Substitutions in a nanobody directed at a sand fly N-terminal glutamine amidohydrolase

The target is protein N-terminal glutamine amidohydrolase from sand flies (Phlebotominae), possibly a single domain of it, with the sequence: MTQDFILFPKIGECSYVSCYCEENVWKLCEQVKKNNPGELPKCYSVFVSNAGRTVPLWRQKAGRGDDKVVIWDYHVFFMHCVGPNRCLVYDLDTTLPFPTYFHKYVTETFRSDLALRPEHH

Its site combines a loop from Cys14 to Tyr20, a helix bearing Glu23, Asn24 and Lys27, and a strand from Val69 to Trp72. Further loops contribute Thr54, Ala62, Arg64, Asp73 and Tyr74.

The binder is a nanobody, numbered sequentially along its chain, which starts as: QVQLVESGGGVVQAGGSLRLSCAASGSDYEIIASAWYRQAPGNVRRLVAAIRASGGATNYEDSVRGRFTISRDNAENTVSLQMNSLKPEDTAIYYCNVRVFETGTFYASRSWGQGTQVTVSS

Predicted structure:
């Protein structure tokens, strides 16, 4: 089994503050441009929204209750697609591992009926 | 509803200092994070510094690290930005931002101040 390429192997090497997901994603993109520019075409900023601007998220560091829930007007996360149907999510606001495979991230974080809008870098 | 008022902007010579302050008012909210953004003419608004309400974790834009310090005072409901060793490229409108929970709910939102101009002359 070939190991997947890990763009950001240590969370502690990234300068982040939770609750500022768009800024965290922007900084991750800049690190790829600087350190691994050949990987940038495989990277996406994924925007999560709905018509009501009420996006419930589970497993959030800033979340409330046992399930660590927060409802935001939108959310954004960084995704690196290392192969067909093999995308790694790097989200600093989640209690999930850094990174987490896309399918697990989606299943644990929100309902499948939310709109996801990936943007290339 | 949270309302934000920035103060402390102005004109200063290069190498000087300014302290920005942002007072939050209103009721039925809990601040979970605060930040300062800036927008120079012809550019997009960018994060300068952020601080969490609990634990005090901070983050800074690389160009201001070591020169700017973000801090907060929970008793006064204020967040401040101490700006030292100012350069002309620090000239911008500075905006306060907070991330809040509505009291007793899971709903979170983002609120912005009106902005305060900082002009650094050479």
């Amino acid at each position: 089994m070939t190991q997947d390429f890990i763009l950001f192997p240590k969370i502690g090497e990234c300068s982040y503050v939770s609750c500022y997901c768009e800024e965290n994603v922007w900084k991750l993109c800049e690190q790829v441009k600087k350190n691994n520019p050949g990987e940038l075409p495989k990277c996406y900023s994924v925007f999560v929204s709905n018509a009501g601007r009420t996006v419930p998220l589970w497993r959030q560091k800033a979340g409330r209750g046992d399930d660590k829930v927060v409802i935001w007007d939108y959310h954004v996360f960084f995704m690196h697609c290392v192969g067909p149907n093999r995308c790694l999510v790097y989200d600093l606001d989640t209690t999930l591992p850094f990174p987490t495979y896309f399918h697990k991230y989606v299943t644990e974080t929100f309902r499948s009926d939310l709109a996801l809008r990936p943007e290339h870098h | 509803q949270v309302q934000l008022v920035e103060s402390g902007g102005g004109v200063v010579q290069a190498g000087g200092s300014l302290r920005l302050s942002c007072a939050a008012s209103g009721s039925d909210y809990e601040i979970i994070a605060s930040a300062w953004y800036r927008q120079a003419p012809g550019n997009v608004r960018r994060l300068v510094a952020a601080i969490r309400a609990s634990g005090g974790a901070t983050n800074y834009e690389d160009s201001v690290r070591g020169r700017f310090t973000i801090s907060r005072d929970n008793a006064e409901n204020t967040v401040s930005l101490q700006m030292n060793s100012l350069k002309p490229e620090d000239t911008a409108i500075y905006y306060c931002n907070v991330r809040v929970f509505e009291t007793g709910t899971f709903y979170a939102s983002r609120s912005w101040g009106q902005g305060t101009q900082v002009t650094v002359s050479s």

Its first two binding loops, CDR1 and CDR2, meet the target around Val17 and Tyr20, while CDR3 runs along the target strand. Every gain, loss or lack of change described here is a computed estimate rather than a measurement, as is every structure. Each variant is made from, and compared with, the working design, meaning the best design so far. Residues belong to the binder unless assigned to the target.

The first variant changes Gly104 to Trp, Phe106 to Leu and Ala108 to Trp, and the predicted effect is strongly negative. In the starting design, Phe106 and Ala108 both form backbone hydrogen bonds with target Ile71. Two added tryptophans may crowd this pairing, but the variant has no reliable bound structure to confirm it.

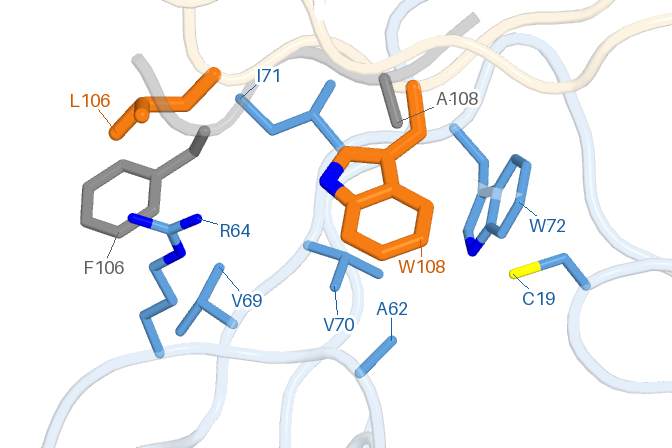
Ala108 to Trp and Phe106 to Leu are shown near target Ile71 and Trp72, with old side chains gray, new ones orange and target residues blue. In every panel, a dashed line is a polar contact in that particular model; the description keeps to bonds found in a majority of the models.

Changing Glu102 to Pro, Tyr107 to Glu and Ser109 to Asp is predicted to impair binding. Tyr107 originally rests against target Thr54 and Ile71, while the other two hardly reach the target. The variant cannot be placed with confidence, so the cause remains open.

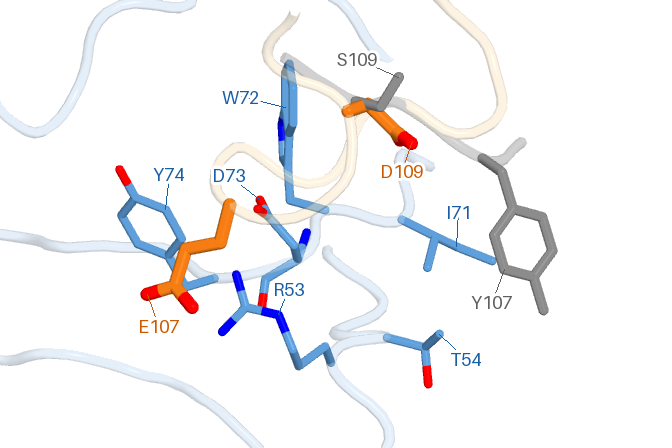
Tyr107 to Glu and Ser109 to Asp are overlaid on the earlier pose beside target Thr54, Ile71 and Trp72.

With Arg52 to Gly, Asn59 to Ser and Arg99 to Leu, the nanobody is expected to be a stronger binder. Gly52 largely gives up contact with target Val17. Ser59 keeps a hydrogen bond to the backbone of target Ser15 and adds one to target Lys27. Leu99 trades a hydrogen bond to target Cys19 for packing against it, and still touches target Tyr20 and Trp72, an aromatic setting that plausibly suits leucine. All three substitutions enter the working design, though their separate contributions are unknown.

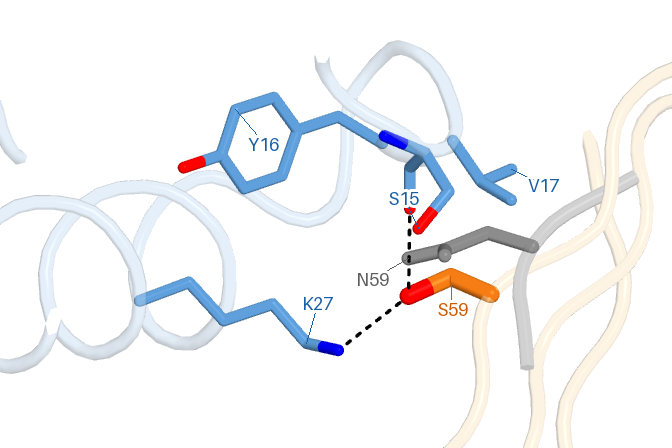
Asn59 to Ser is shown with target Ser15, Tyr16, Val17 and Lys27.

For Gly52 to Asp, Asn97 to Phe and Arg110 to Asn, the predicted effect is strongly negative. Asn97 had hydrogen-bonded to target Tyr20, and Arg110 had formed a salt bridge with target Asp73 while lying against target Trp72 and Tyr74. No dependable complex emerges, but phenylalanine lacks the polar group and asparagine the charge for those interactions.

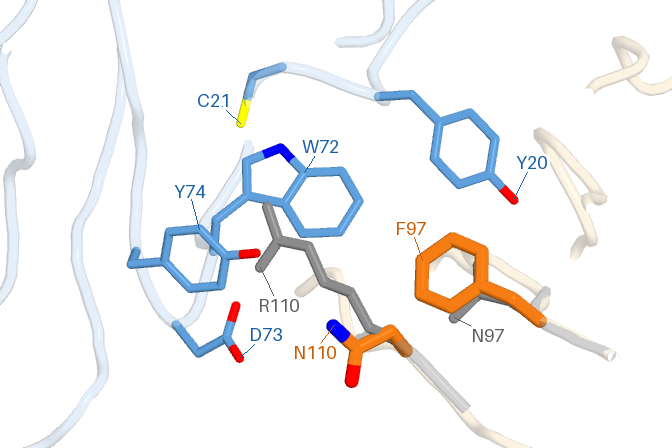
Arg110 to Asn and Asn97 to Phe are overlaid on the earlier pose near target Tyr20 and Asp73.

Substituting Ala33 to Met, Ser59 to Leu and Phe101 to Glu is predicted to impair binding greatly. In the working design Ala33 touches target Tyr20, Ser59 makes its hydrogen bonds, and Phe101 covers target Ala62, Arg64 and Val70. The new contacts are uncertain, although crowding at the tyrosine and loss of the phenyl ring are both plausible costs.

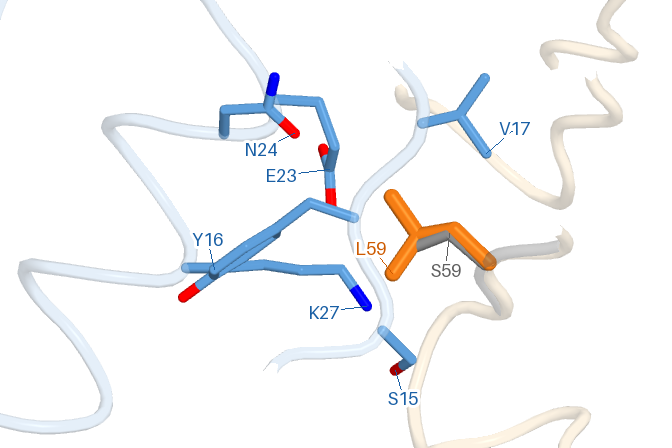
Ser59 to Leu is overlaid on the earlier pose beside target Ser15, Tyr16 and Lys27.

A variant carrying Phe101 to Tyr, Phe106 to Trp and Ala108 to Val is expected to be a weaker binder. Tyr101 adds a hydrogen bond to the backbone of target Ala62, and Val108 reaches target Val70. However, Trp106 loses the packing on target Arg64 and Val69, and Glu102 and Arg110 lose hydrogen bonds to the target. These losses may outweigh the gains.

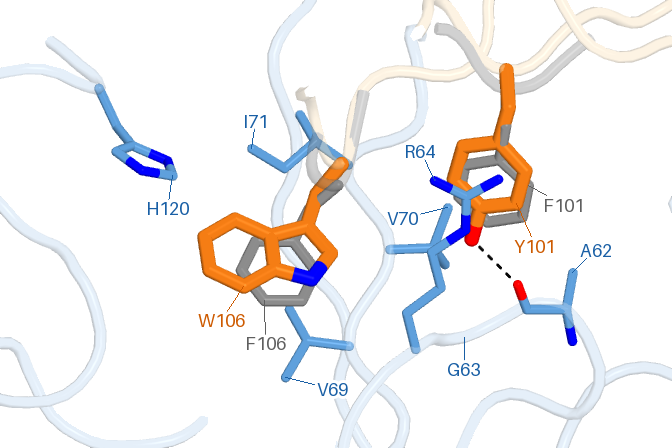
Phe106 to Trp and Phe101 to Tyr are shown with target Ala62, Arg64, Val69 and Ile71.

The predicted effect of Ala33 to Gly, Phe101 to Tyr and Arg110 to Asn is negative. Tyr101 again bonds to target Ala62, but Gly33 only grazes target Tyr20, and Asn110 keeps none of the arginine's contacts with target Trp72, Asp73 and Tyr74. The extra hydrogen bond apparently cannot make up for this.

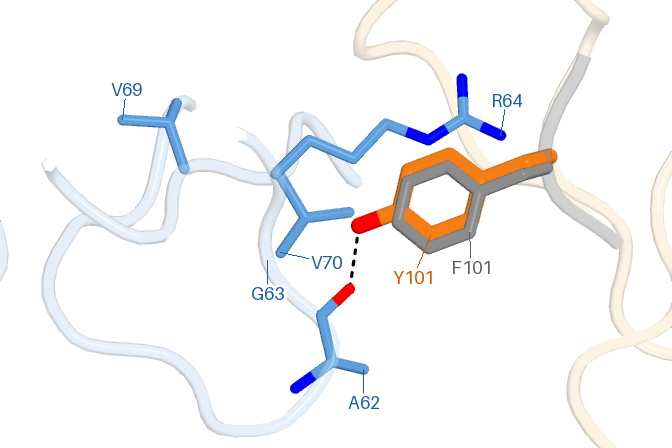
Phe101 to Tyr is shown with target Ala62, Arg64 and Val70.

Together, Ala33 to Leu, Ala35 to Ile and Val98 to Leu are predicted to impair binding severely. Both alanines had fitted against target Tyr20, which Val98 only brushes. Larger side chains probably leave too little room for its ring, although the variant's placement is too uncertain to show this.

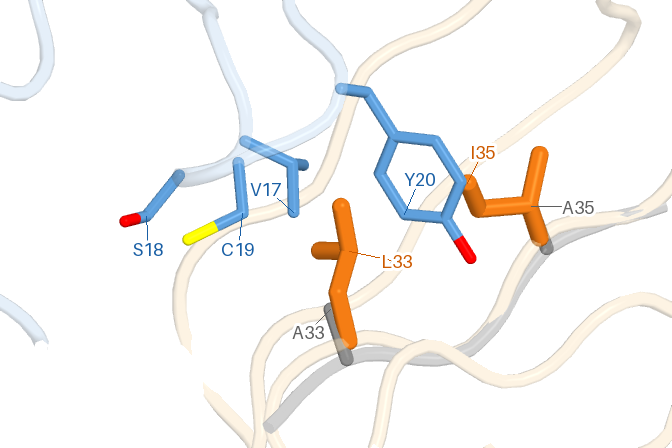
Ala33 to Leu and Ala35 to Ile are overlaid on the earlier pose around target Tyr20.

Combining Ala57 to Met, Ser59 to Met and Tyr107 to Glu is predicted to improve binding. Met57 lies against target Tyr16, which alanine scarcely reached. Met59 exchanges the serine's hydrogen bonds for packing across target Ser15, Tyr16, Val17, Glu23, Asn24 and Lys27, suggesting that a long, flexible chain suits the space between loop and helix. Glu107 loses most of the contact with target Ile71, while Asp62 gains a salt bridge to target Lys27. This variant becomes the working design.

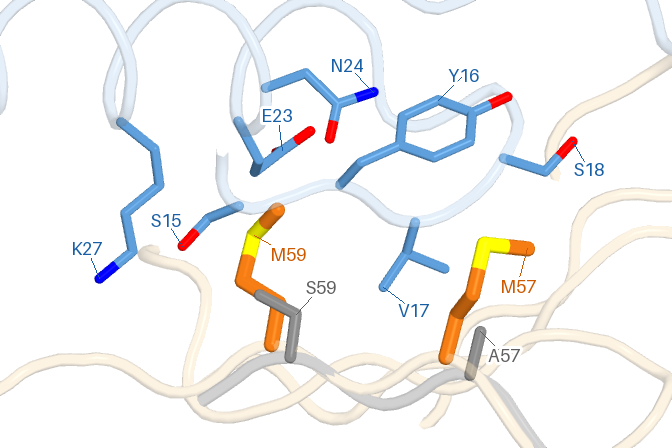
Ser59 to Met and Ala57 to Met are shown with target Tyr16, Val17, Glu23 and Lys27.

With Gly52 to Arg, Leu99 to Arg and Phe106 to Leu, the nanobody is expected to be a much weaker binder. The substitutions restore bulk near target Val17, return a charge beside target Tyr20 and Trp72, and remove a ring from target Arg64, Val69 and Ile71. No trustworthy pose results, and since the starting design accommodates both arginines, the old contacts offer no clear explanation.

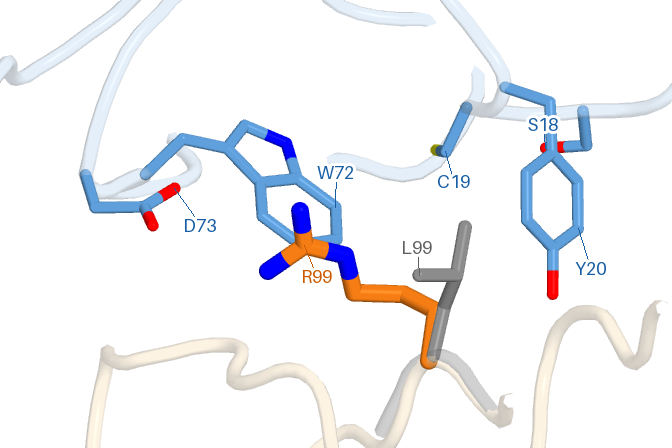
Leu99 to Arg is overlaid on the earlier pose near target Cys19, Tyr20 and Trp72.

For Ser34 to Ala, Ile51 to Arg and Arg110 to Thr, the predicted effect is strongly negative. Ser34 and Ile51 make little contact with the target, whereas Arg110 pairs with target Asp73. Losing that charge may matter, as may disturbing the nanobody's own fold at position 51, but the bound arrangement is unresolved.

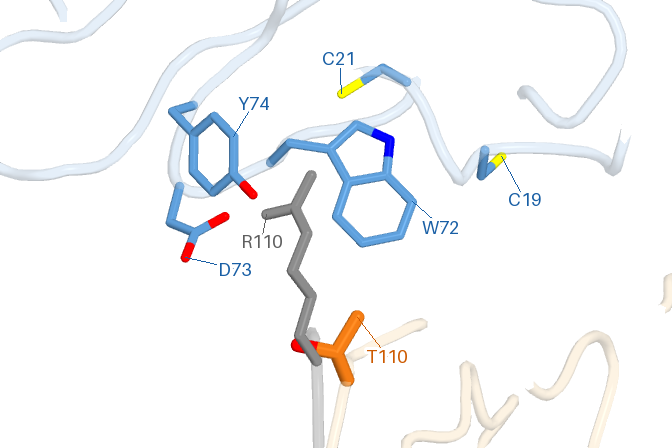
Arg110 to Thr is overlaid on the earlier pose beside target Trp72, Asp73 and Tyr74.

Changing Glu30 to Asp, Ala108 to Phe and Arg110 to Leu is predicted to impair binding greatly. It shortens the salt-bridge partner of target Arg64, removes that of target Asp73, and puts a rigid ring where alanine met target Trp72. Any of these could contribute, and there is no reliable structure to distinguish them.

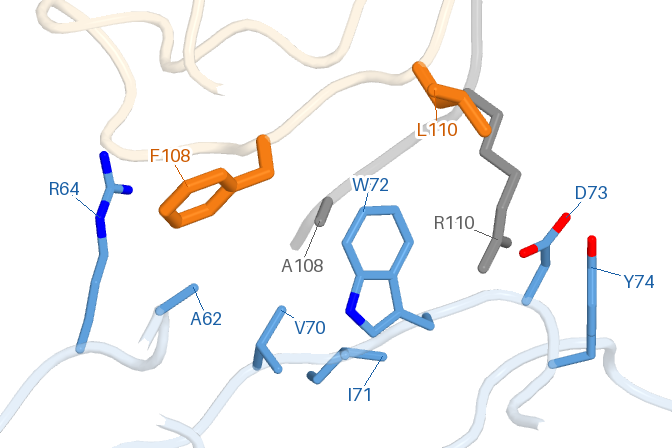
Ala108 to Phe and Arg110 to Leu are overlaid on the earlier pose near target Trp72 and Asp73.

The variant with Leu99 to Arg, Phe101 to Leu and Arg110 to Leu is expected to be a far weaker binder. Leu110 makes no lasting contact, and Arg99 takes over the salt bridge to target Asp73 while leaving target Cys19 and Tyr20. Leu101 keeps target Arg64 but loses target Ala62 and Val70, and Tyr37 stops packing on target Tyr20 and Glu23. The relocated salt bridge seems a poor exchange for so much packing.

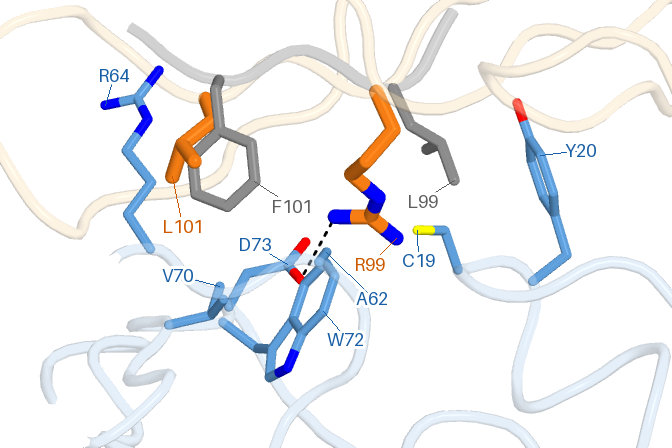
Leu99 to Arg and Phe101 to Leu are shown with target Tyr20, Arg64, Trp72 and Asp73.

The predicted effect of Ser34 to Ala, Ala50 to Leu and Phe106 to Gly is strongly negative. Ala50 had sat against target Val17 and Tyr20, where leucine may not fit. Glycine removes the side chain that covered target Val69 and Ile71 and could loosen CDR3. Both readings are tentative, since the variant finds no convincing pose.

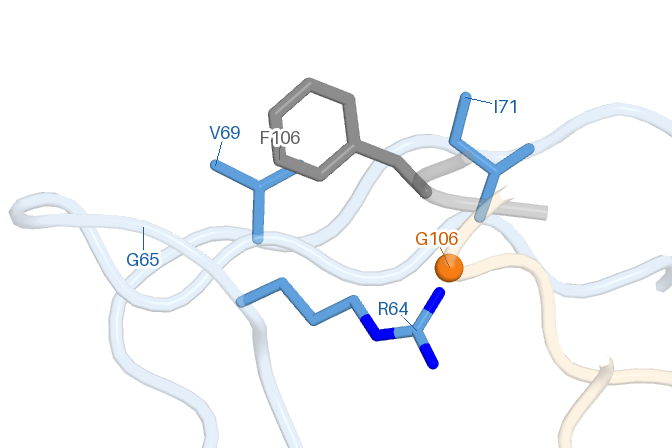
Phe106 to Gly is overlaid on the earlier pose beside target Arg64, Val69 and Ile71.

Substituting Ile51 to Ser, Phe101 to Leu and Ser109 to Thr is predicted to impair binding severely. Of the original residues, only Phe101 makes substantial contact, with target Ala62, Arg64 and Val70. The new interface is uncertain, so loss of that ring cannot be separated from possible effects on the fold.

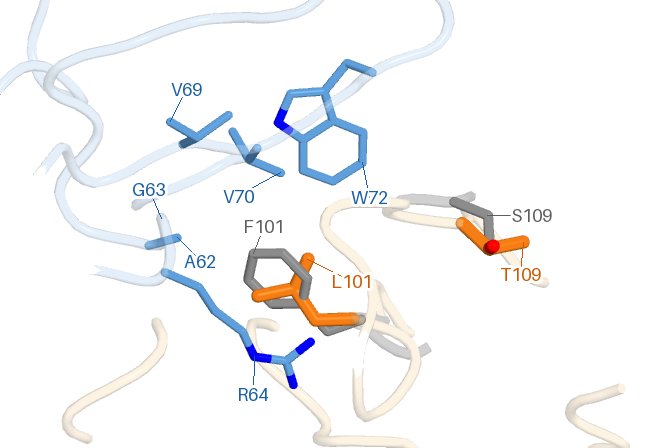
Phe101 to Leu and Ser109 to Thr are shown with target Ala62, Arg64, Val70 and Trp72.

With Ile32 to Ala, Met57 to Ala and Leu99 to Arg, the design is expected to be a much weaker binder. The alanines give up nearly all the packing of Ile32 on target Cys19 and Trp72 and of Met57 on target Tyr16, and Glu102 and Arg110 lose hydrogen bonds. Arg99 keeps the leucine's packing partners, so the cost may lie mainly in these other losses.

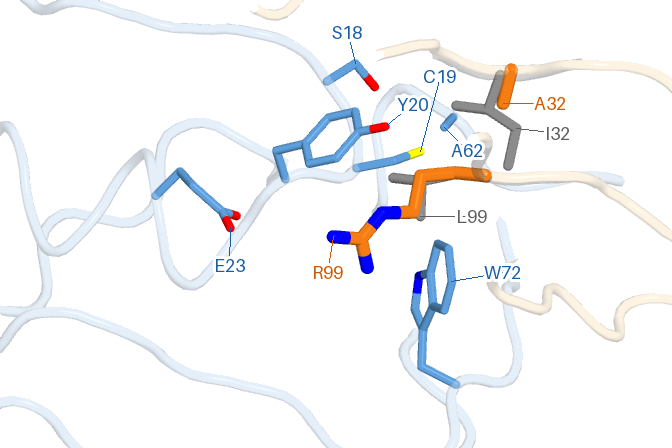
Leu99 to Arg and Ile32 to Ala are shown with target Cys19, Tyr20 and Trp72.

For Ile51 to Leu, Phe101 to Leu and Ala108 to Val, the predicted effect is strongly negative. The ring against target Ala62, Arg64 and Val70 is again removed, and a branched side chain is added beside target Trp72. Without a dependable pose, the contacts do not explain so large a loss from fairly conservative substitutions.

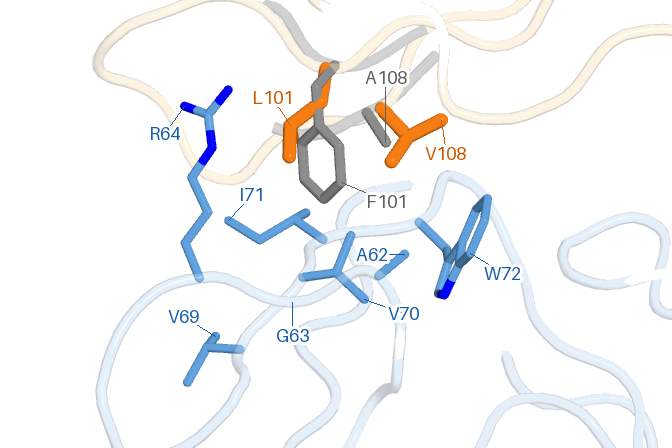
Phe101 to Leu and Ala108 to Val are shown with target Arg64, Val70, Ile71 and Trp72.

For Leu99 to Arg, Phe106 to Leu and Ala108 to Leu, the predicted effect is positive. Leu108 keeps the alanine's contact with target Trp72 and extends to target Cys19 and Val70. Arg99 leaves that tryptophan and hydrogen-bonds to the backbone of target Cys19. Leu106 loses target Arg64 but retains target Val69 and Ile71, and the backbone pairing survives. Arg99 and Leu106 also occur in variants predicted to be much weaker, so their value probably depends on their neighbours, perhaps on Leu108 filling the adjacent hydrophobic space. All three are kept.

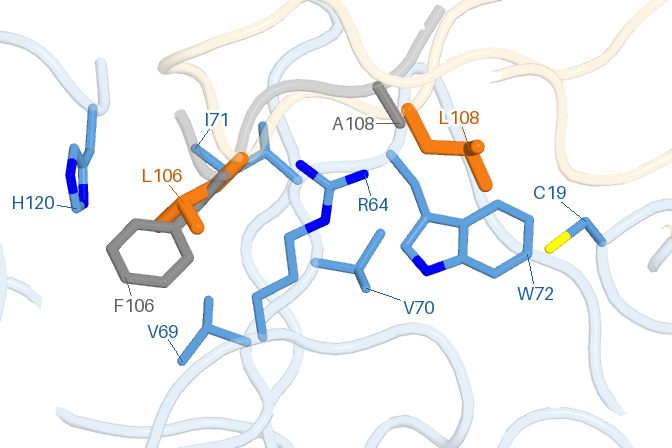
Phe106 to Leu and Ala108 to Leu are shown with target Cys19, Val69, Val70, Ile71 and Trp72.

This variant is the best design overall, with the sequence: QVQLVESGGGVVQAGGSLRLSCAASGSDYEIIASAWYRQAPGNVRRLVAAIGASGGMTMYEDSVRGRFTISRDNAENTVSLQMNSLKPEDTAIYYCNVRVFETGTLELSRSWGQGTQVTVSS

It differs from the start at Gly52, Met57, Met59, Leu106, Glu107 and Leu108. It is expected to be a much stronger binder than the starting nanobody, although its interface is modelled with only moderate confidence.

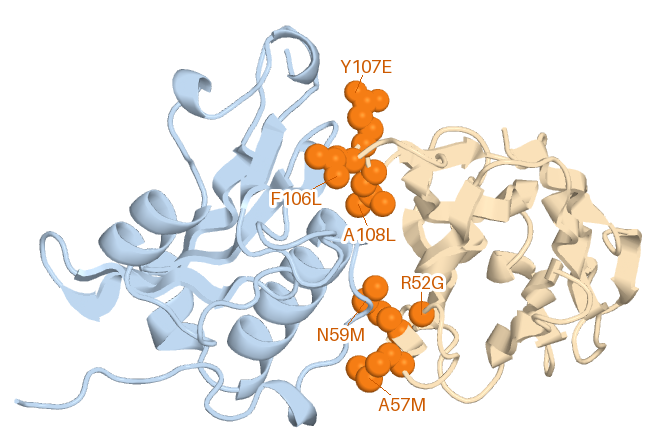
The final complex is shown with the target pale blue, the binder pale orange and side chains that differ from the start as orange spheres.

Because no substitution is tested alone, the preferences of single positions are inferences. Around target Tyr20, the predictions favor alanines at 33, 35 and 50 and a hydrogen-bonding Asn97, with Ile32 against target Cys19 and either leucine or arginine at 99, depending on context. Near target Tyr16 and the helix they favor long, flexible methionines at 57 and 59. Along the target strand they favor Phe101, and hydrophobic residues at 106 and 108 that preserve backbone pairing with target Ile71, with leucine at both in the best design. Charges are favored where they have partners: Glu30 with target Arg64, Asp62 with target Lys27, and Arg110 with target Asp73. The predictions argue against enlarging the alanines around target Tyr20, placing an aromatic ring at 108, stripping the side chain from 106, and replacing Ile51, Phe101 or Arg110.